How can a small protein grip a surface where leucine, valine and isoleucine side chains lie among charged groups and exposed backbone? Burying the nonpolar parts is favorable, but polar atoms that lose their water need new partners. A site on GlcNAc-PI de-N-acetylase from the Patescibacteria group poses this problem to a 63-residue minibinder.

Target sequence: MSTIACVFAHPDDEAFGPGGTLAKLARDHEIHIICCTDGDVHNNGLKNVRDKELLASAKILGVKQVHFLKFIDGALSNALYHKLADNLKTRLDKIEPEIIITFDPNGVSGHLDHIAVTSAVNFLFPKLNYVQKIMYFCLKDAERSQISDYFVYMPPGKPKEEVDEIVEISSVWDIKVSAMQAHVSQASDCDWILSIQSKLPKEEWFLVRSKR

Starting binder: SIKETVNELIKLVKKATSDDWTEEDRKLLEKLHQQAIDYAKELGYKGFNVKYISDDEYEIILK

In silico complex, binder last:
């Protein structure tokens, strides 16, 4: 049974993005999540509240363990970049995953935390002998076209011909939905994203980078 | 009420980390989430969020 590490920026990334893929892979793989930030950009008073929602979501998806790095949401910058990479390496060396799942290098939505996380993973990849493959979760063009811009830069979605792997998730769709709904503090975003995703083919799309 | 529904939703999410989580619990979570959304829509909103004050105290924000 191979081990997979998912390296994400915020609580909810795991479910809102590739939750179906995680639920499928958890049947035959040991899944770990490394969540880089606390998800509390406005400091709602309790950093661990989002942690508990993530732990519930992870359990619903069949994830073995969640690792919290506790960087501040919205603050992954050049000043913290080396520290992020060092903390990631420490956790990855203990997990020794064969596969890493993270974000499209464009950040999916363009969120700078996503871009920083993926950049740190890309820096580490040639240095981690146990990792054979990265899967980069990407946004479908059909999904992106239904989203109004809310960041200064929001990249286009991927057309199907640019995507390396497509995971069919019909059999686990209900599990993905439940994992998303565990993020009760994000319920309006959950409902909004489901209103788009439920009308599209039940697929999650990835770019792939393999060791040479 | 929306408050009663959201109270039950939060309790169920807290149960999800336990060893006794079941498929029936997962189906109930989905149902309660939809009921809370439906209630918010009946009140003229698009949905709701939960804003936690502490582990045991929260506000419902209608959106």
């Amino acid at each position: 049974m191979s081990t997979i590490a998912c390296v994400f920026a915020h609580p909810d990334d795991e479910a809102f993005g590739p939750g179906g893929t995680l639920a499928k892979l958890a049947r035959d793989h040991e899944i770990h999540i490394i969540c880089c930030t606390d998800g509390d950009v406005h400091n709602n008073g309790l950093k661990n509240v989002r942690d508990k929602e993530l732990l519930a979501s992870a359990k619903i998806l069949g994830v073995k363990q969640v690792h919290f790095l506790k960087f501040i949401d919205g603050a992954l910058s050049n000043a913290l970049y080396h520290k992020l990479a060092d903390n990631l390496k420490t956790r990855l060396d203990k997990i020794e995953p064969e596969i890493i799942i993270t974000f499209d290098p464009n950040g999916v939505s363009g969120h700078l935390d996503h871009i920083a996380v993926t950049s740190a993973v890309n820096f580490l990849f040639p240095k981690l002998n146990y990792v054979q493959k990265i899967m980069y979760f990407c946004l479908k063009d059909a999904e992106r076209s239904q989203i109004s811009d809310y960041f200064v830069y929001m990249p286009p979605g991927k057309p199907k011909e640019e995507v390396d792997e497509i995971v069919e998730i019909s059999s686990v769709w209900d599990i993905k939905v439940s994992a998303m709904q565990a993020h009760v503090s994000q319920a309006s975003d959950c409902d909004w994203i489901l209103s788009i995703q439920s009308k599209l083919p039940k697929e999650e799309w990835f770019l792939v980078r393999s060791k040479r | 009420s929306i408050k009663e529904t959201v109270n039950e939703l939060i309790k169920l999410v807290k149960k999800a980390t336990s060893d006794d989580w079941t498929e029936e619990d997962r189906k109930l979570l989905e149902k309660l989430h939809q009921q809370a959304i439906d209630y918010a829509k009946e009140l003229g909103y698009k949905g709701f969020n939960v804003k936690y004050i502490s582990d045991d105290e929260y506000e419902i924000i209608l959106k």

None of these binders has been made or assayed, so every structure and outcome is a computed prediction. Each candidate mutates the working design, the best binder so far, and is compared with it.

What happens with I37L, where the isoleucine in the binder's second helix rests against the target's Asp191? The modelled interface improves, and the mutation is carried forward. Leucine keeps that contact, while the binder's His33 now touches Asp191 and hydrogen-bonds to it. Moving the side chain's branch point may let the nearby histidine settle into place.

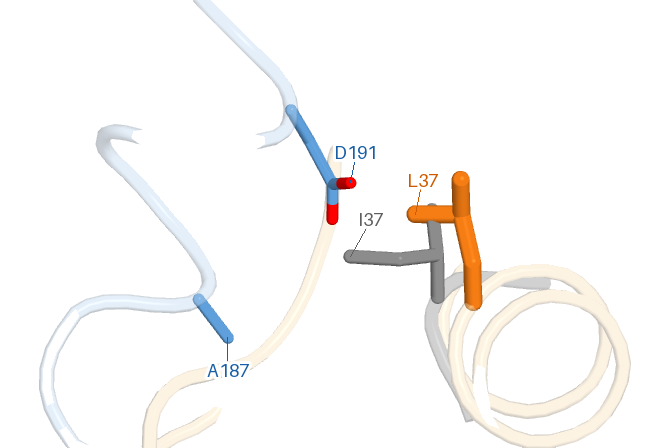
I37L beside Ala187 and Asp191, with the old side chain gray, the new one orange and target residues blue. Dashes in these pictures mark polar contacts in a single prediction; only those that persist from model to model count as bonds in the text.

On the binder's first strand, Tyr52 lies against the target's Leu46, Val49 and Ser185. What does Y52R do? This candidate is predicted to bind far more weakly, and it cannot be placed reliably on the target. A flexible, charged arginine probably covers this largely nonpolar patch less well than a ring.

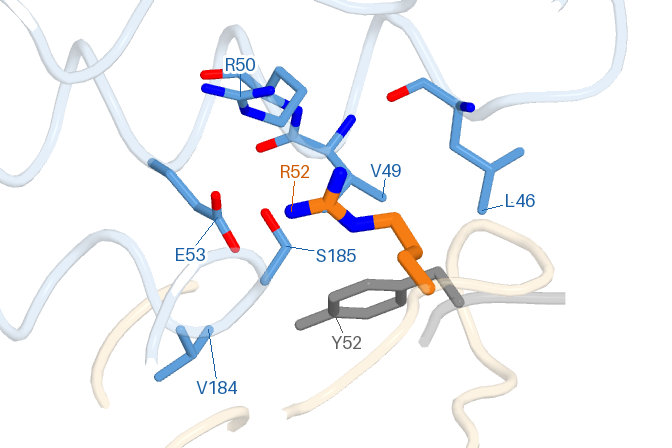
Y52R overlaid on the working design's pose, near target Leu46, Val49 and Ser185.

How does T17W/H33K fare, given that the loop residue Thr17 touches the target's Leu55, and His33 meets its Gln181, Ala187 and Asp191? The modelled interface deteriorates sharply, leaving no dependable binding arrangement. Lysine may not reproduce the histidine's packing and hydrogen bond, or tryptophan may be too bulky; the effects cannot be separated.

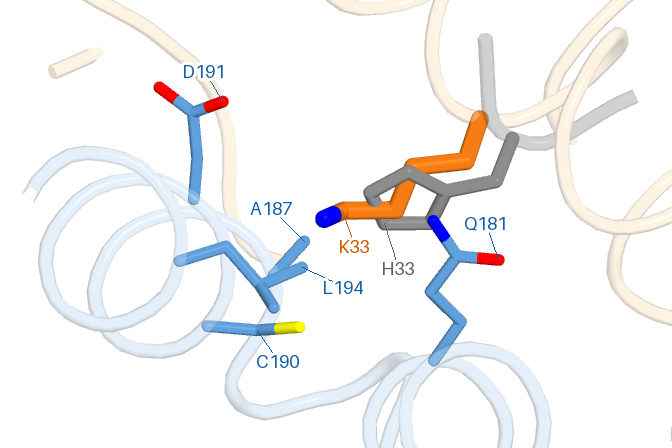
H33K with target Gln181, Ala187 and Asp191.

In the binder's second helix, Arg26 contacts the target's Ile60 and Ile175 and hydrogen-bonds to Ser178 and the backbone of Asp174. What follows from R26K? The result is expected to be a weaker binder. Lysine keeps the charge but only grazes Ser178, suggesting that arginine's reach and hydrogen bonding matter here.

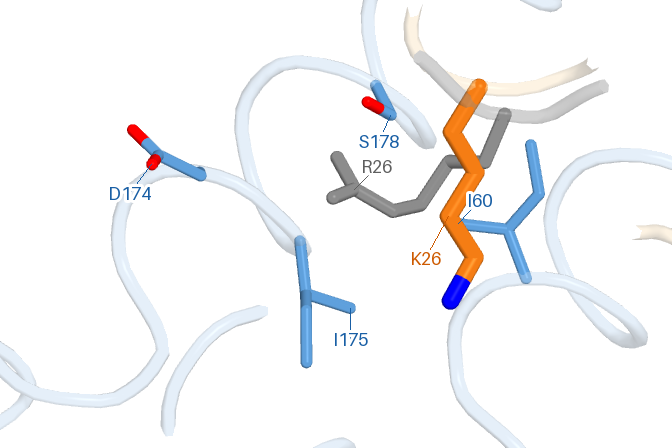
R26K among target Ile60, Asp174, Ile175 and Ser178.

What about D19S/K63M, which changes a loop aspartate that brushes the target's Lys59 and a terminal lysine that brushes its Ser188? Predicted binding is essentially unchanged, and the working design stays. Serine makes a backbone hydrogen bond with Lys59 and methionine leans on Ser188, with no evident net benefit.

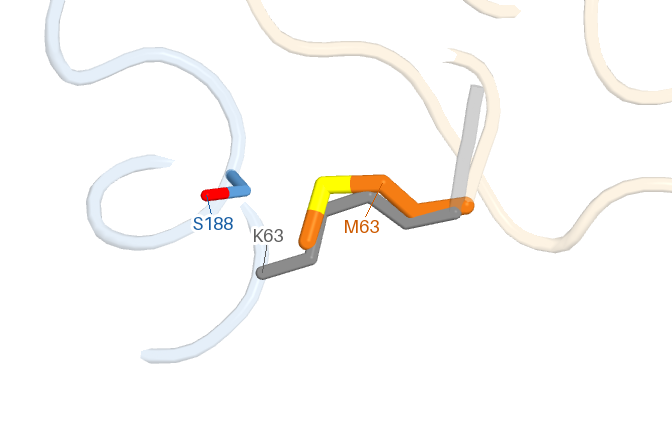
K63M next to target Ser188.

Val13, in the binder's first helix, sits against the target's Ala182 and Val184. How does V13I compare? The modelled interface holds about level, so the mutation is not kept. Isoleucine touches the same partners. Elsewhere, binder Val50 gains a backbone hydrogen bond to target Val184, while binder Asp55 loses its salt bridge to target Lys52, changes that may offset each other.

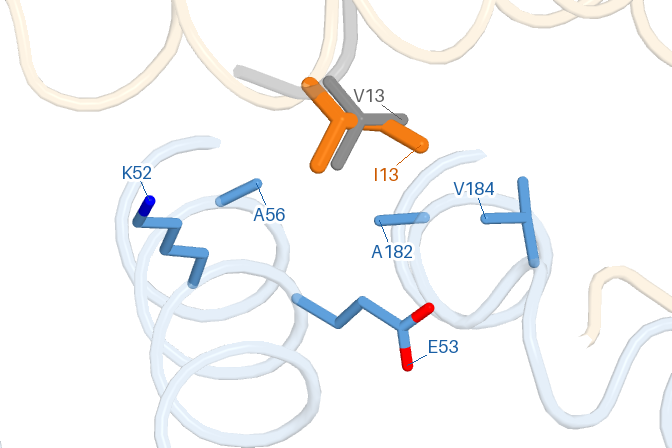
V13I near target Ala182 and Val184.

What does K63L do on its own, replacing the lysine that skims the target's Ser188? The candidate is expected to be a much weaker binder, and no trustworthy pose emerges. So slight a contact does not explain this, especially since methionine is tolerated here alongside D19S.

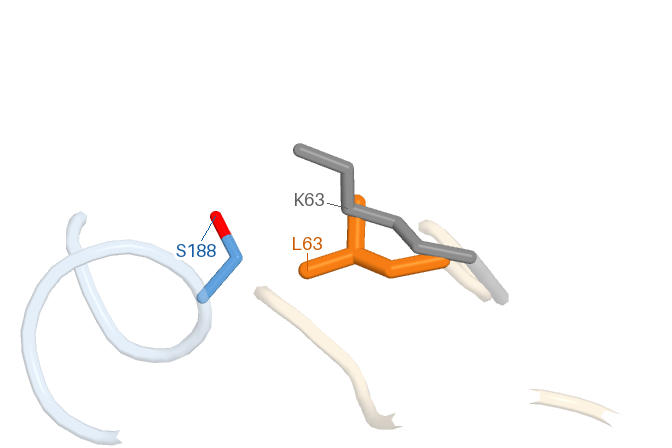
K63L overlaid on the working design's pose, beside target Ser188.

How does the interface respond to R26L/H33L, where arginine hydrogen-bonds to the target's Asp174 and Ser178, and histidine to its Asp191? In the model it deteriorates greatly. Leu26 retains only the contact with target Ile60, and Leu33 only that with target Gln181. Leucine side chains cannot form hydrogen bonds, a likely cost against this polar surface, though neither mutation is isolated.

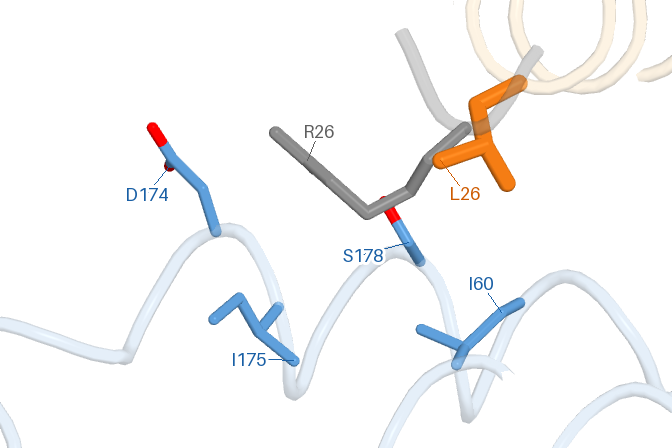
R26L with target Ile60, Asp174, Ile175 and Ser178.

The binder's Trp21 reaches from a loop to the target's Ile60, and Leu29 from the second helix to the target's Ser178 and Gln181. What comes of W21H/L29D? Binding is predicted to be far weaker. Neither new residue holds a lasting contact with the target. Probably the smaller ring loses nonpolar coverage, the aspartate resists burial, or both.

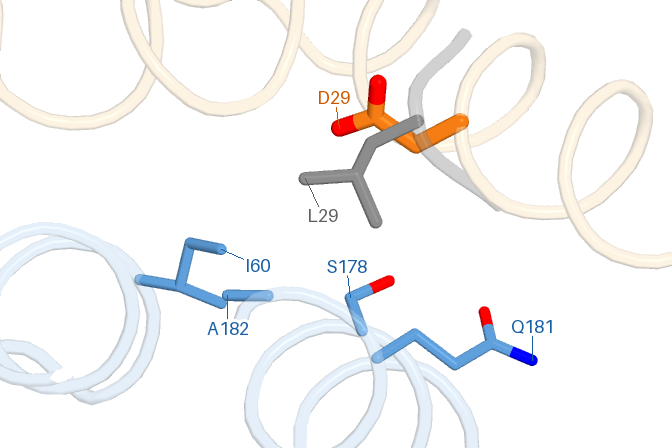
L29D near target Ser178, Gln181 and Ala182.

What is the effect of N49Y on the first strand, where asparagine hydrogen-bonds to the backbone of the target's Ala187 and touches its Ser188? The modelled interface deteriorates severely, and the binder's placement becomes uncertain. A large ring plausibly cannot fit where a compact amide meets the target's backbone.

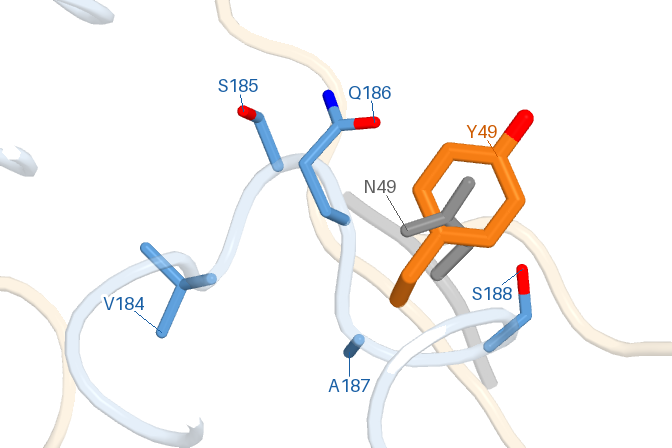
N49Y overlaid on the working design's pose, along target Val184 to Ser188.

Where does Y52S/K63P lead, altering both the ring over the target's Leu46, Val49 and Ser185 and the lysine near its Ser188? It is expected to give a much weaker binder. Serine reaches only Val49, while proline still just grazes Ser188. Lost coverage of the patch is a reasonable explanation, but proline may also disturb the end of the binder's second strand.

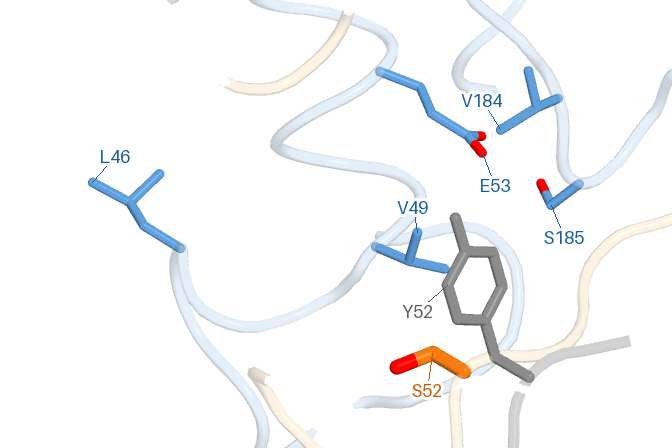
Y52S with target Leu46, Val49 and Ser185.

And Y52I, which offers those same tyrosine partners a branched hydrocarbon? This candidate is predicted to bind far more weakly, with no credible docked arrangement. Nonpolar character alone seems insufficient, and the length and flat face of tyrosine may be what spans the patch.

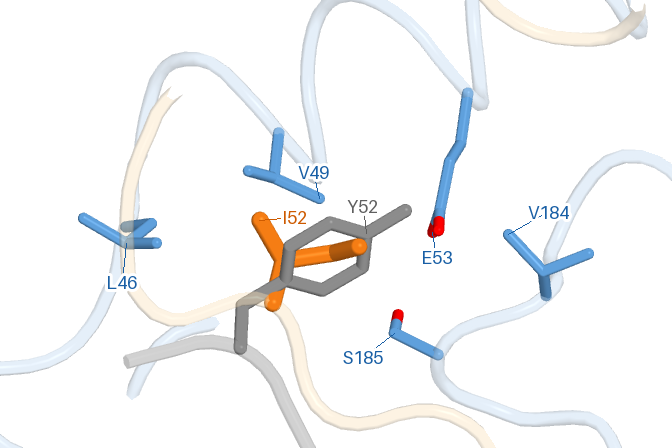
Y52I overlaid on the working design's pose, near target Leu46, Val49 and Ser185.

What if K63Y puts a ring in place of the lysine beside the target's Ser188? The modelled interface deteriorates markedly. The binder adopts a different pose, with Tyr63 against the target's Trp173 and Lys202. The ring may favor a competing arrangement, although the original contacts do not reveal why this position is so sensitive.

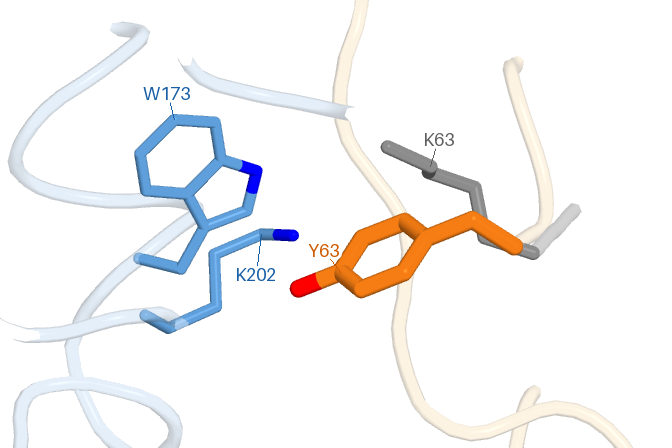
K63Y with target Trp173 and Lys202, the earlier binder overlaid on this candidate's pose.

Glu30, in the binder's second helix, lies close to the target's similarly charged Asp174, while Lys51 on the binder's first strand has no steady partner. What does E30R/K51E bring? It is predicted to bind more tightly, and both mutations join I37L in the working design. Arg30 forms a salt bridge with Asp174, lies along the target's Val177 and Ser178, and hydrogen-bonds to its Gln181. The binder's Arg26 also gains a salt bridge to Asp174. Turning repulsion into attraction is the likely reason, though a contribution from K51E cannot be excluded.

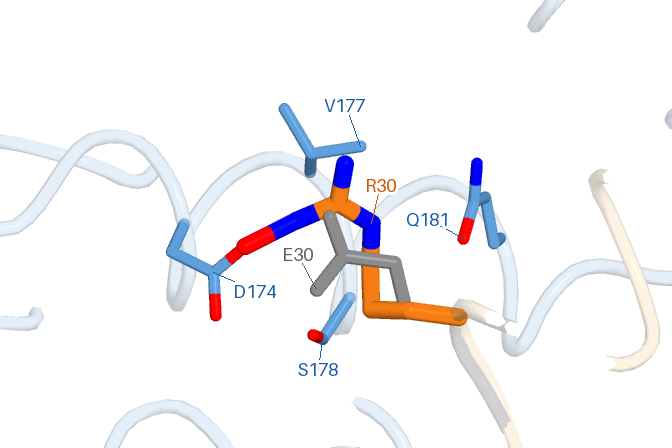
E30R among target Asp174, Val177, Ser178 and Gln181.

How does L9I/V13E fare in the first helix, where Leu9 touches the target's Val184 and Val13 now touches its Glu53 and Ala182? The candidate is expected to be a far weaker binder. Ile9 keeps its partner, and Glu13 still meets Ala182 but brings a negative charge close to Glu53. Repulsion is a plausible cause, although the altered shape at position 9 may also count.

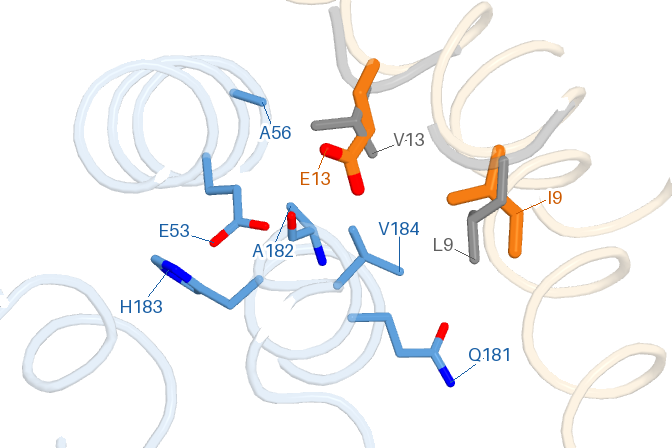
V13E and L9I near target Glu53, Ala182 and Val184.

The binder's Arg26 and Arg30 both pair with the target's Asp174. What happens under R26Q/R30A? The modelled interface deteriorates. Gln26 rests on the target's Ile175 and Ser178, and Ala30 scarcely reaches its Gln181. The arginines' salt bridges and hydrogen bonds are gone, and the remaining packing apparently cannot compensate.

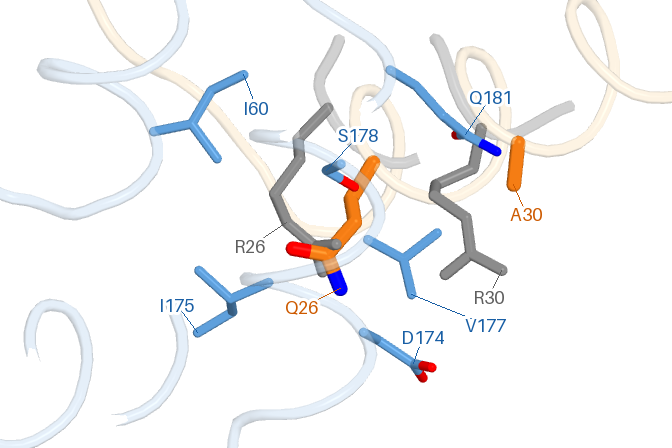
R26Q and R30A with target Asp174, Ile175, Ser178 and Gln181.

What does Y52R/D55A do, with Tyr52 covering the target's Leu46, Val49 and Ser185, and the loop residue Asp55 now hydrogen-bonded to the target's Asn48? It is predicted to bind more weakly. Arg52 contacts Leu46 and Val49 but not Ser185, and Ala55 has no stable partner, so either loss may contribute. The drop is smaller than with Y52R earlier, perhaps because the newer salt bridges help hold the binder in place.

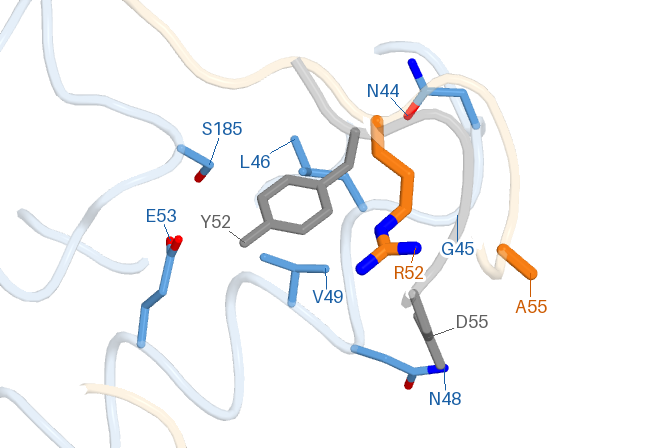
Y52R and D55A near target Leu46, Asn48, Val49 and Ser185.

The best design overall carries I37L/E30R/K51E. Its interface is modelled with confidence, and it is predicted to bind far more tightly than the starting binder.

Final binder: SIKETVNELIKLVKKATSDDWTEEDRKLLRKLHQQALDYAKELGYKGFNVEYISDDEYEIILK

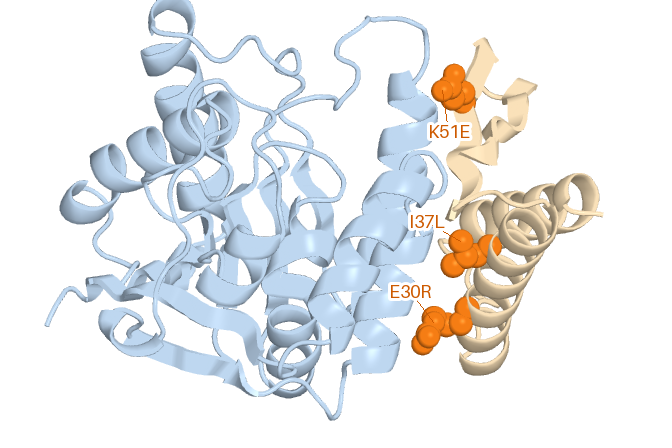
The final complex, with the target pale blue, the binder pale orange and side chains that differ from the start as orange spheres.

Against this target, the predictions favor a second helix with arginines at binder positions 26 and 30 facing the target's Asp174, and histidine at 33 and leucine at 37 facing its Asp191. On the first strand, they favor a compact Asn49 bonding to the backbone of the target's Ala187 and Ser188, and the ring of Tyr52 across its Leu46 and Val49. Nonpolar binder side chains supply further packing: Leu9, valine or isoleucine at 13, Trp21 and Leu29.

The predictions argue against shortening Arg26 or replacing Tyr52, and against bulk at 49. Paired mutations also suggest keeping acidic side chains away from the target's Glu53 and Asp174 and out of binder position 29, and not trading the second helix's hydrogen bonds for leucines. At binder position 63, lysine or possibly methionine is preferred to leucine or tyrosine, however marginal its contact looks.